User: The target is a DUF4325 domain-containing protein from Gammaproteobacteria.

Target sequence: MLKIKAFDLVGKNAISMQSGTKLNDAISTALLKGEVVEIDFSGVSLYASPFFNASVGILLKDISIDDLLERMKIINCNDIGISLLNTVIQNAISYYSGQNNITDTLNKHEG

Starting minibinder: SKKYSKKERKKLKKRIKKIVKEIKKEARKQGAKGELAKIDDEDDEFEEVIDDLVNAFVFEYGDNEEAGIQFVRDFAEHNAFNQ

All structures and binding outcomes here are computed, and none has been checked by experiment.

The first candidate is Glu60Thr, in the binder's second helix. Glu60 hydrogen-bonds to the backbone of target Met17 and touches that residue and Pro50. Does binding get better or worse?

Expert: Worse, the prediction says. Threonine only grazes Met17 and Pro50, probably being too short to keep the hydrogen bond. Binder Phe75 gains a contact with target Ala48, but the starting design remains the incumbent.

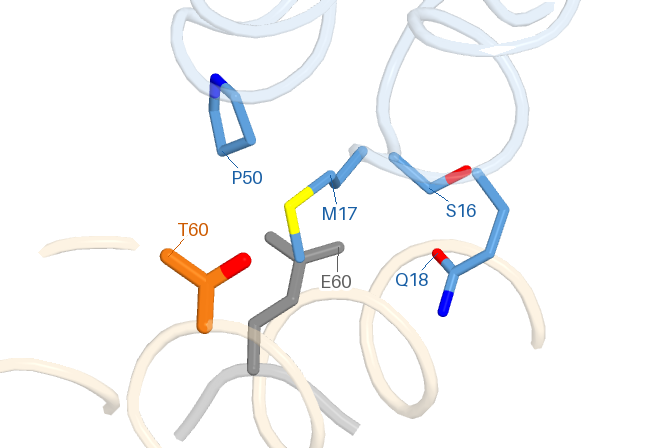
Glu60Thr near target Met17 and Pro50, with the old side chain gray, the new one orange and target residues blue. Here and below, any dashes link polar atoms that lie close in one sampled model; a bond that most other predictions lack is treated as absent in the text.

User: Say whether Glu60Ser with His78Arg hurts or helps. His78, in the binder's third helix, only brushes target Ile80 and Leu84.

Expert: The pair is predicted to help and becomes the incumbent. Ser60 rests against target Pro50, Arg78 lies against Ile80 and Leu84, and binder Phe75 picks up target Ala48. Arginine's long carbon stem plausibly covers that hydrophobic patch, though neither substitution can be credited separately.

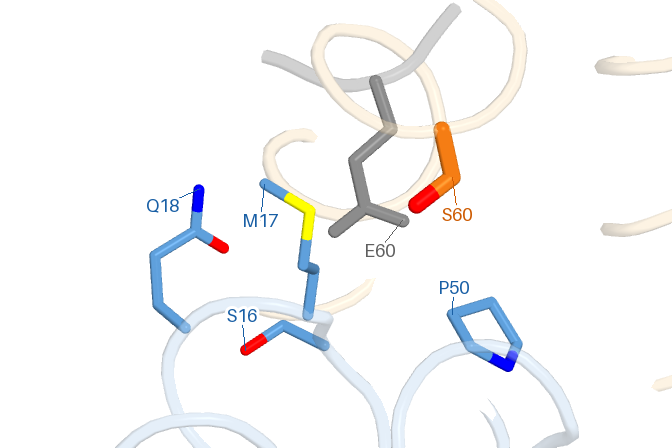
Glu60Ser beside target Met17 and Pro50.

User: How would you classify Phe59Trp? In the binder's second helix, Phe59 leans on target Gln18.

Expert: Neutral for predicted affinity, so the incumbent stays. Tryptophan reaches target Met17 as well as Gln18. There seems to be room for a larger ring, but little reward for it.

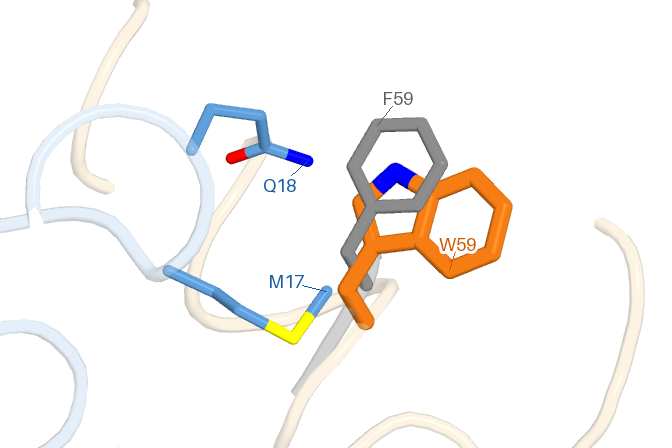
Phe59Trp with target Met17 and Gln18.

User: Rate Ala56Trp. This second-helix alanine has only glancing contact with target Ile15, Ser16 and Pro50.

Expert: Very harmful to modelled binding. Tryptophan touches target Ser16, Met17, Gln18 and Pro50, but binder Ser60 loses Pro50 and Phe75 loses target Tyr47. The bulky ring probably props the surfaces apart.

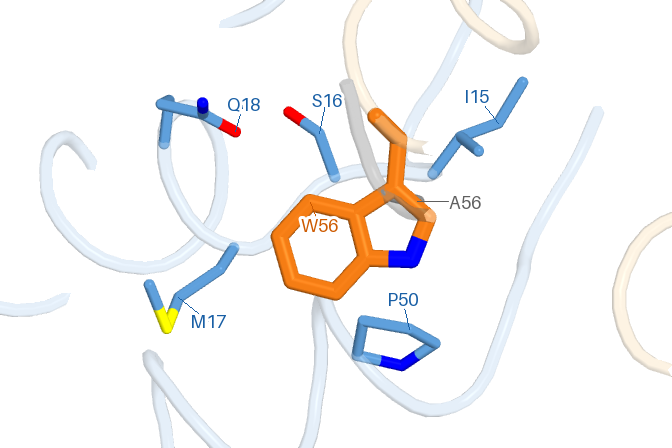
Ala56Trp among target Ile15, Ser16, Met17, Gln18 and Pro50.

User: Which way does affinity move with Ile39Tyr plus Arg78Thr? Binder Ile39, in a loop, skims target Leu46, while Arg78 covers target Ile80 and Leu84.

Expert: Downward, by prediction. Tyr39 settles against Leu46, while Thr78 keeps Ile80 but no longer reaches Leu84. That shorter reach may be the cost, although the paired change leaves the cause open.

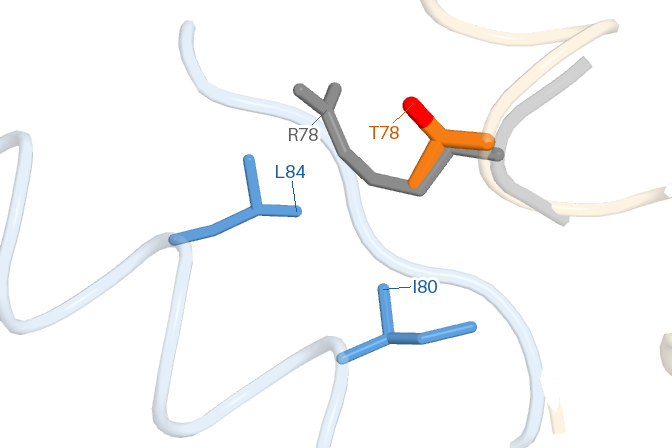
Arg78Thr beside target Ile80 and Leu84.

User: Is Leu36Ala with Asp52Glu neutral? The binder's loop residue Leu36 touches target Leu46. Asp52, in the second helix, hydrogen-bonds to target Asn13 and touches Ile15.

Expert: No, it is computed to be detrimental. Glu52 keeps Ile15 and hydrogen-bonds to target Ser16 and Ser19, but Ala36 has no lasting target contact. Binder Phe75 and Asn79 also lose their contacts with target Tyr47, and Asn82 leaves target Ile80. Uncovering the hydrophobic Leu46 may outweigh the new bonds.

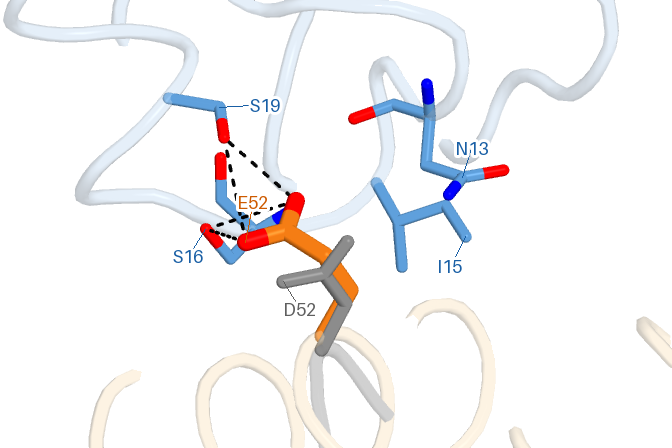
Asp52Glu near target Asn13, Ile15, Ser16 and Ser19.

User: Is binding better or worse with Phe59Val and Ser60Met? In the incumbent, these positions touch target Gln18 and Pro50, respectively.

Expert: Worse, according to the prediction. Val59 trades Gln18 for target Met17, and Met60 still meets Pro50. Losing the ring or crowding position 60 could be responsible, and this candidate cannot separate the two.

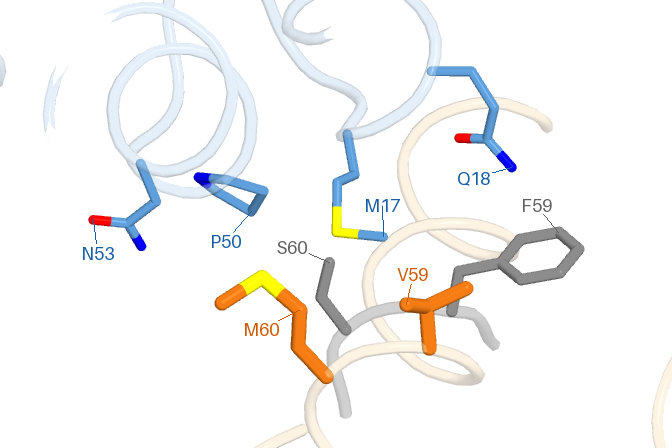
Phe59Val and Ser60Met near target Met17, Gln18, Pro50 and Asn53.

User: Does Phe59Leu with Arg78Val hurt or help? It replaces the binder's ring against target Gln18 and its arginine across target Ile80 and Leu84.

Expert: It is predicted to hurt badly. Leu59 touches target Met17 and Gln18, Val78 holds only Ile80, and binder Ser60 slips off target Pro50. A short side chain at 78 again misses Leu84, though the leucine may share the blame.

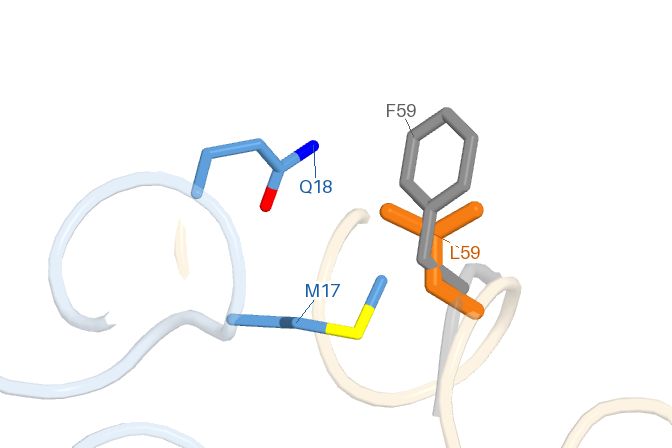
Phe59Leu beside target Met17 and Gln18.

User: Classify Asp52Glu on its own. The binder's aspartate bonds to target Asn13 and touches Ile15.

Expert: Affinity-enhancing in the model, making it the new incumbent. Glu52 keeps Ile15 and hydrogen-bonds to target Ser16, through both backbone and side chain, and to Ser19. One extra methylene apparently brings the carboxylate within reach of these donors, outweighing the loss of the Asn13 bond and of binder Asn79's bond to target Tyr47. This also implicates Leu36Ala in the earlier pair's decline.

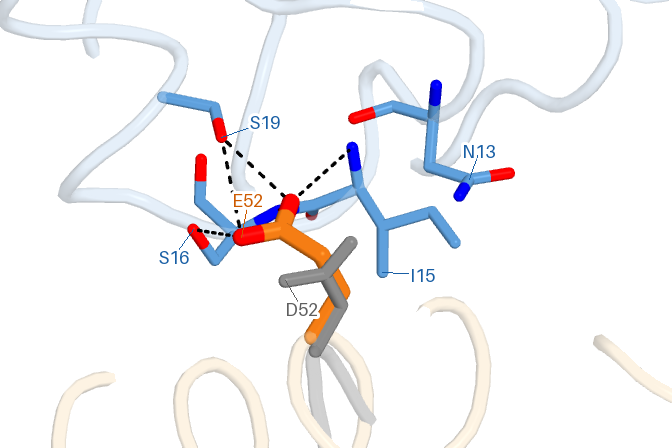
Asp52Glu with target Asn13, Ile15, Ser16 and Ser19.

User: How does Ala56Leu rate? Binder Ala56 now sits against target Ser16 and Pro50.

Expert: Very harmful to predicted binding. Leucine touches only Pro50, and binder Glu52 loses target Ile15 and both bonds to Ser16, although Asn79 regains its bond to target Tyr47. Extra bulk one helical turn away seems to dislodge the glutamate.

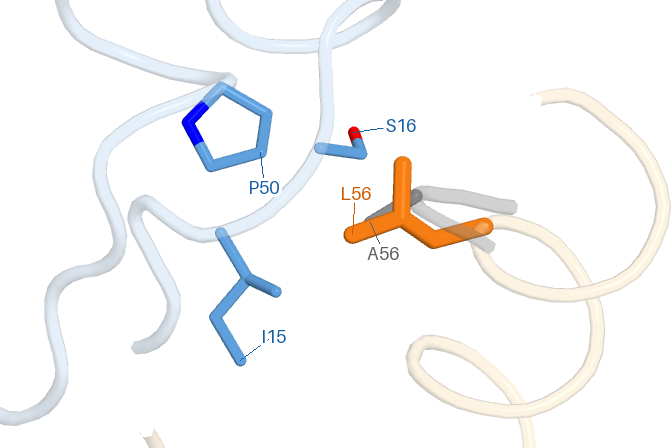
Ala56Leu near target Ile15, Ser16 and Pro50.

User: And where does affinity go with Ala56Ile, replacing the same methyl group against target Ser16 and Pro50?

Expert: Sharply downward, as modelled. Isoleucine touches target Ile15 and Ser16, and binder Asn79 recovers its Tyr47 bond. However, Glu52 loses its bonds to the Ser16 backbone and Ser19, and Ser60 leaves Pro50. The space appears too tight for a larger side chain, whatever its shape.

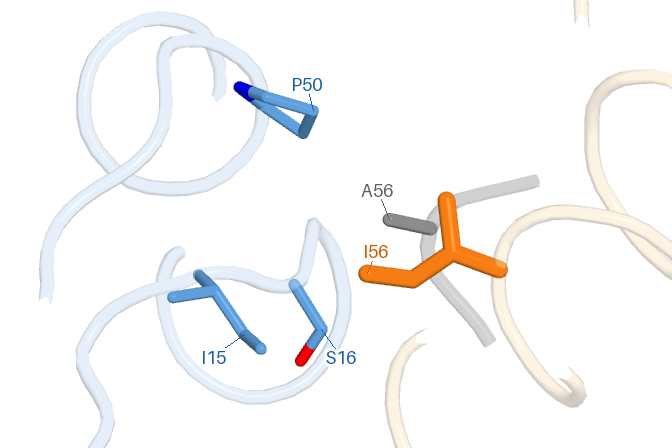
Ala56Ile near target Ile15, Ser16 and Pro50.

User: Is Ser60Tyr a neutral change? The binder's serine rests on target Pro50.

Expert: No, it is predicted to be strongly detrimental. Tyrosine reaches target Met17, Pro50 and Asn53, but neighboring binder Tyr61 loses Pro50. The new ring probably disturbs a close fit that its added contacts cannot replace.

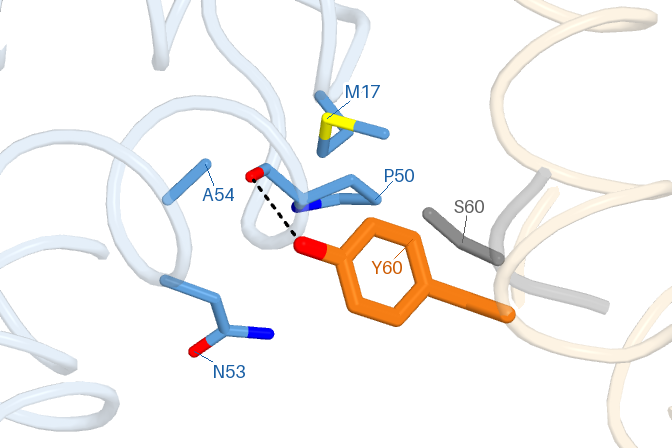
Ser60Tyr among target Met17, Pro50, Asn53 and Ala54.

User: With Glu45Arg and Ala56Leu together, does the binder hold the target more tightly or more weakly? Glu45, in the binder's second helix, forms a salt bridge with target Lys12, and Ala56 touches Ser16 and Pro50.

Expert: Much more weakly, by prediction. Arg45 puts a positive charge against Lys12, and Leu56 touches only Pro50. Binder Glu52 swaps its serine bonds for target Asn13, while Asn79 regains Tyr47. Repulsion is plausible, but Ala56Leu alone already brings a large drop, so the arginine's share is unknown.

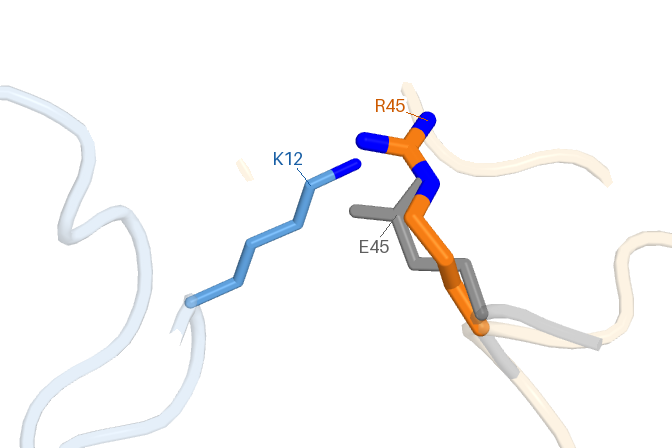
Glu45Arg beside target Lys12.

User: Does Glu45Asp, shortening the binder's partner for target Lys12, hurt or help?

Expert: Neither, in the prediction, and the incumbent keeps Glu45. Aspartate preserves the salt bridge, presumably because the flexible lysine can meet an acid of either length.

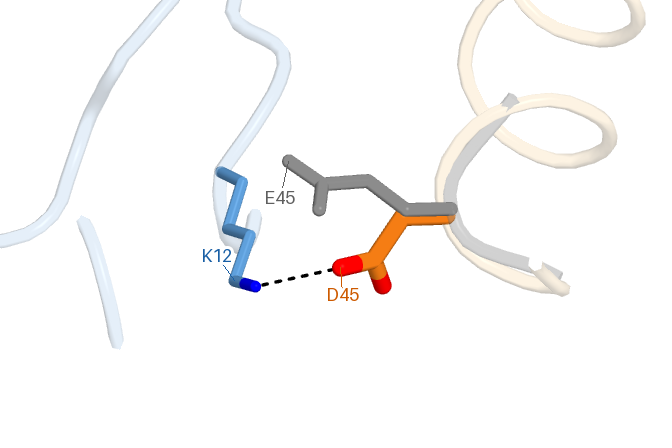
Glu45Asp beside target Lys12.

User: Classify Asn79His. In the incumbent, this third-helix asparagine touches only target Leu46.

Expert: It is computed to enhance affinity and takes over as the incumbent. His79 touches target Leu46, Tyr47 and Ile80 and hydrogen-bonds to the Tyr47 backbone. The imidazole likely suits this spot by offering both a flat face for hydrophobic neighbors and a nitrogen for bonding.

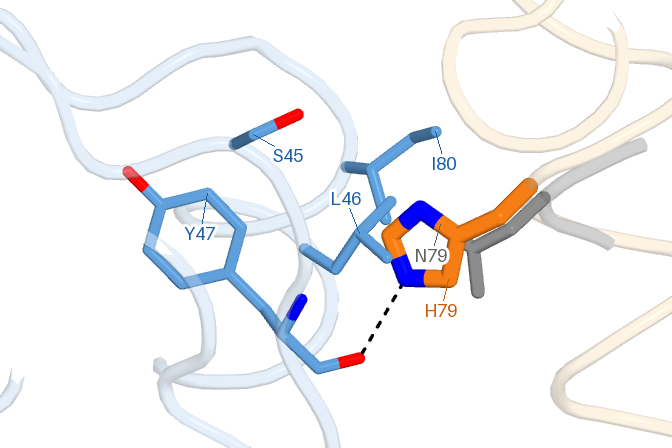
Asn79His among target Ser45, Leu46, Tyr47 and Ile80.

User: Rate Glu52Val. The binder's glutamate touches target Ile15 and bonds to Ser16 and Ser19.

Expert: Very harmful to expected binding. Valine keeps Ile15, but its side chain cannot hydrogen-bond, which probably explains much of the drop. Binder Leu36 and Leu53 also lose target Leu46 and Ile15, respectively. New contacts from binder Asn55 to target Gln18 and from Phe75 to Tyr47 do not compensate.

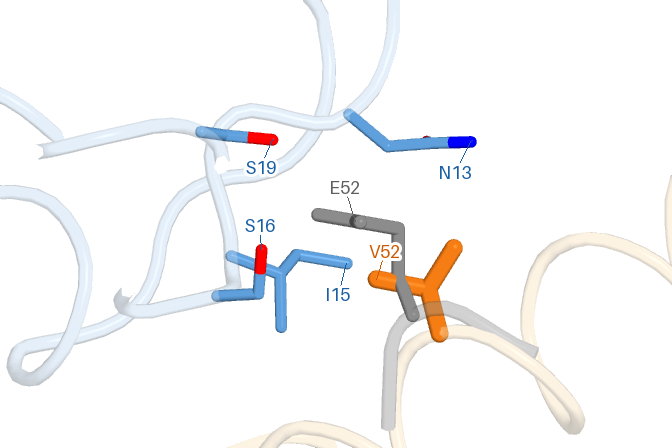
Glu52Val near target Ile15, Ser16 and Ser19.

User: Which direction does affinity take with Phe59His? Binder Phe59 now touches both Met17 and Gln18 of the target.

Expert: Predicted affinity stays about level, so Phe59 remains. Histidine keeps both contacts and adds a hydrogen bond to Gln18, which may be worth little more than the bonds to water it replaces.

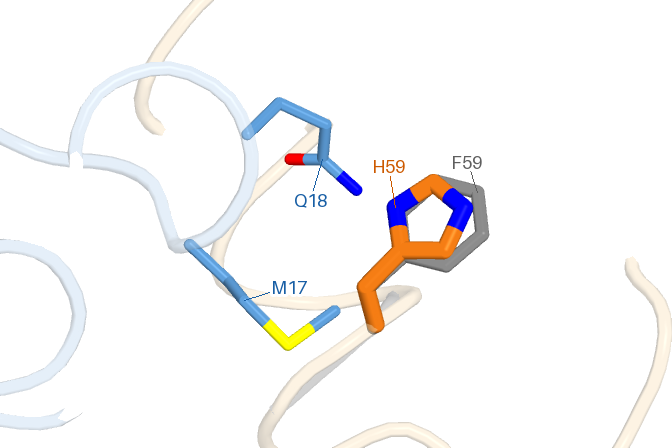
Phe59His with target Met17 and Gln18.

User: Is His79Tyr neutral? The binder's histidine touches target Leu46, Tyr47 and Ile80 and bonds to the Tyr47 backbone.

Expert: No, it is detrimental in the model. Tyrosine keeps the backbone bond, Leu46 and Ile80, but no longer nestles against Tyr47. Binder Glu52 and Ala56 gain contacts, while Leu36, Leu53 and Arg78 lose target Leu46, Ile15 and Leu84, respectively. The longer ring seems to shift how the binder sits.

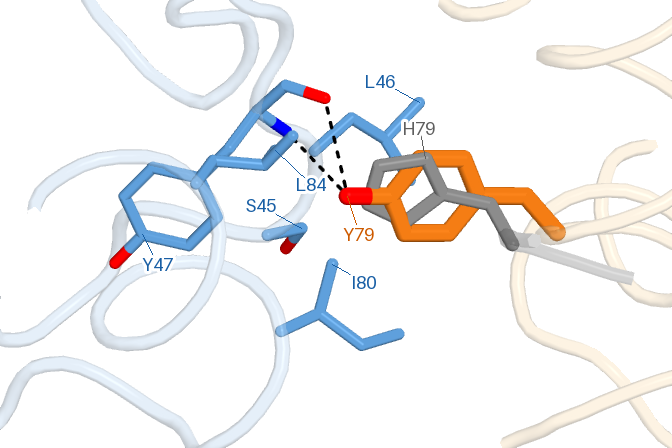
His79Tyr among target Leu46, Tyr47, Ile80 and Leu84.

User: Does binding get better or worse with Phe75Tyr? Phe75, in the binder's third helix, lies against target Ile15, Leu46 and Ala48.

Expert: Far worse, the prediction says. Tyrosine keeps Ile15 and Ala48 but loses Leu46, as does binder Leu36, and Arg78 loses target Leu84. The added hydroxyl probably finds neither room nor a bonding partner in this hydrophobic patch.

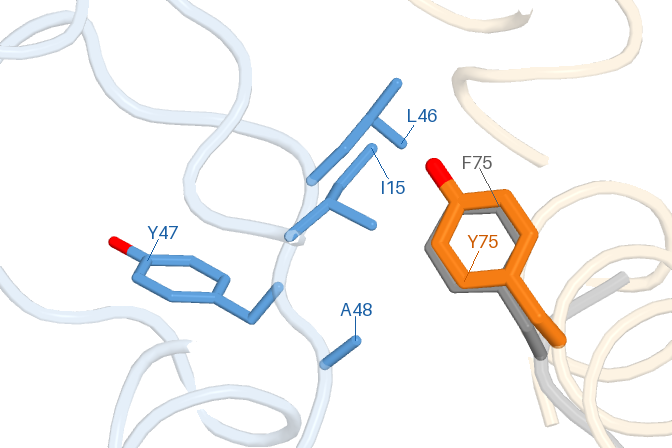
Phe75Tyr among target Ile15, Leu46, Tyr47 and Ala48.

User: Which design comes out best, and what does this target want from a binder?

Expert: The best carries Asp52Glu, Glu60Ser, His78Arg and Asn79His. Its predicted binding is far better than the starting design's, and its interface is modelled with confidence.

Final sequence: SKKYSKKERKKLKKRIKKIVKEIKKEARKQGAKGELAKIDDEDDEFEEVIDELVNAFVFSYGDNEEAGIQFVRDFAERHAFNQ

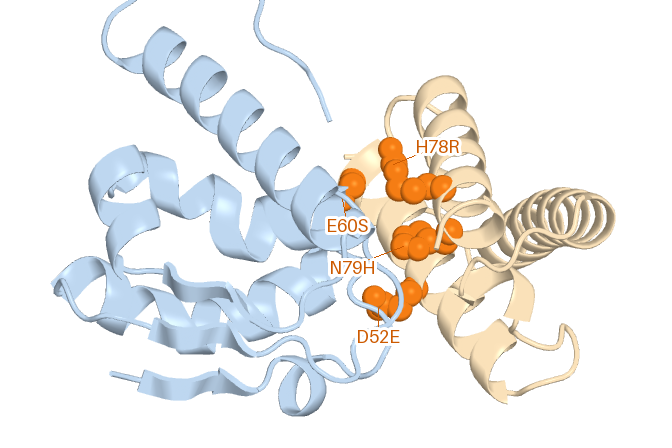
The final complex, with the target pale blue, the binder pale orange and side chains that differ from the start as orange spheres.

The predictions favor hydrophobic cover for target Ile15, Leu46 and Ala48, supplied by binder Leu36, Val49, Leu53, Phe71 and Phe75. Around it, they favor glutamate at binder position 52 to reach target Ser16 and Ser19, and histidine at 79 to bond to the Tyr47 backbone. Arginine at 78 spans target Ile80 and Leu84, although its benefit appears only alongside Ser60. Either acid serves at 45, opposite target Lys12, and phenylalanine, tryptophan and histidine do about equally well at 59.

Near target Ser16 and Pro50, the predictions favor a close fit, with alanine at binder position 56 and serine at 60. They argue against bulk at 56, tyrosine at 60, 75 or 79, and a nonpolar residue at 52, and more tentatively against shortening 36 or 78. An added contact appears to offer little if it displaces those already holding the interface together.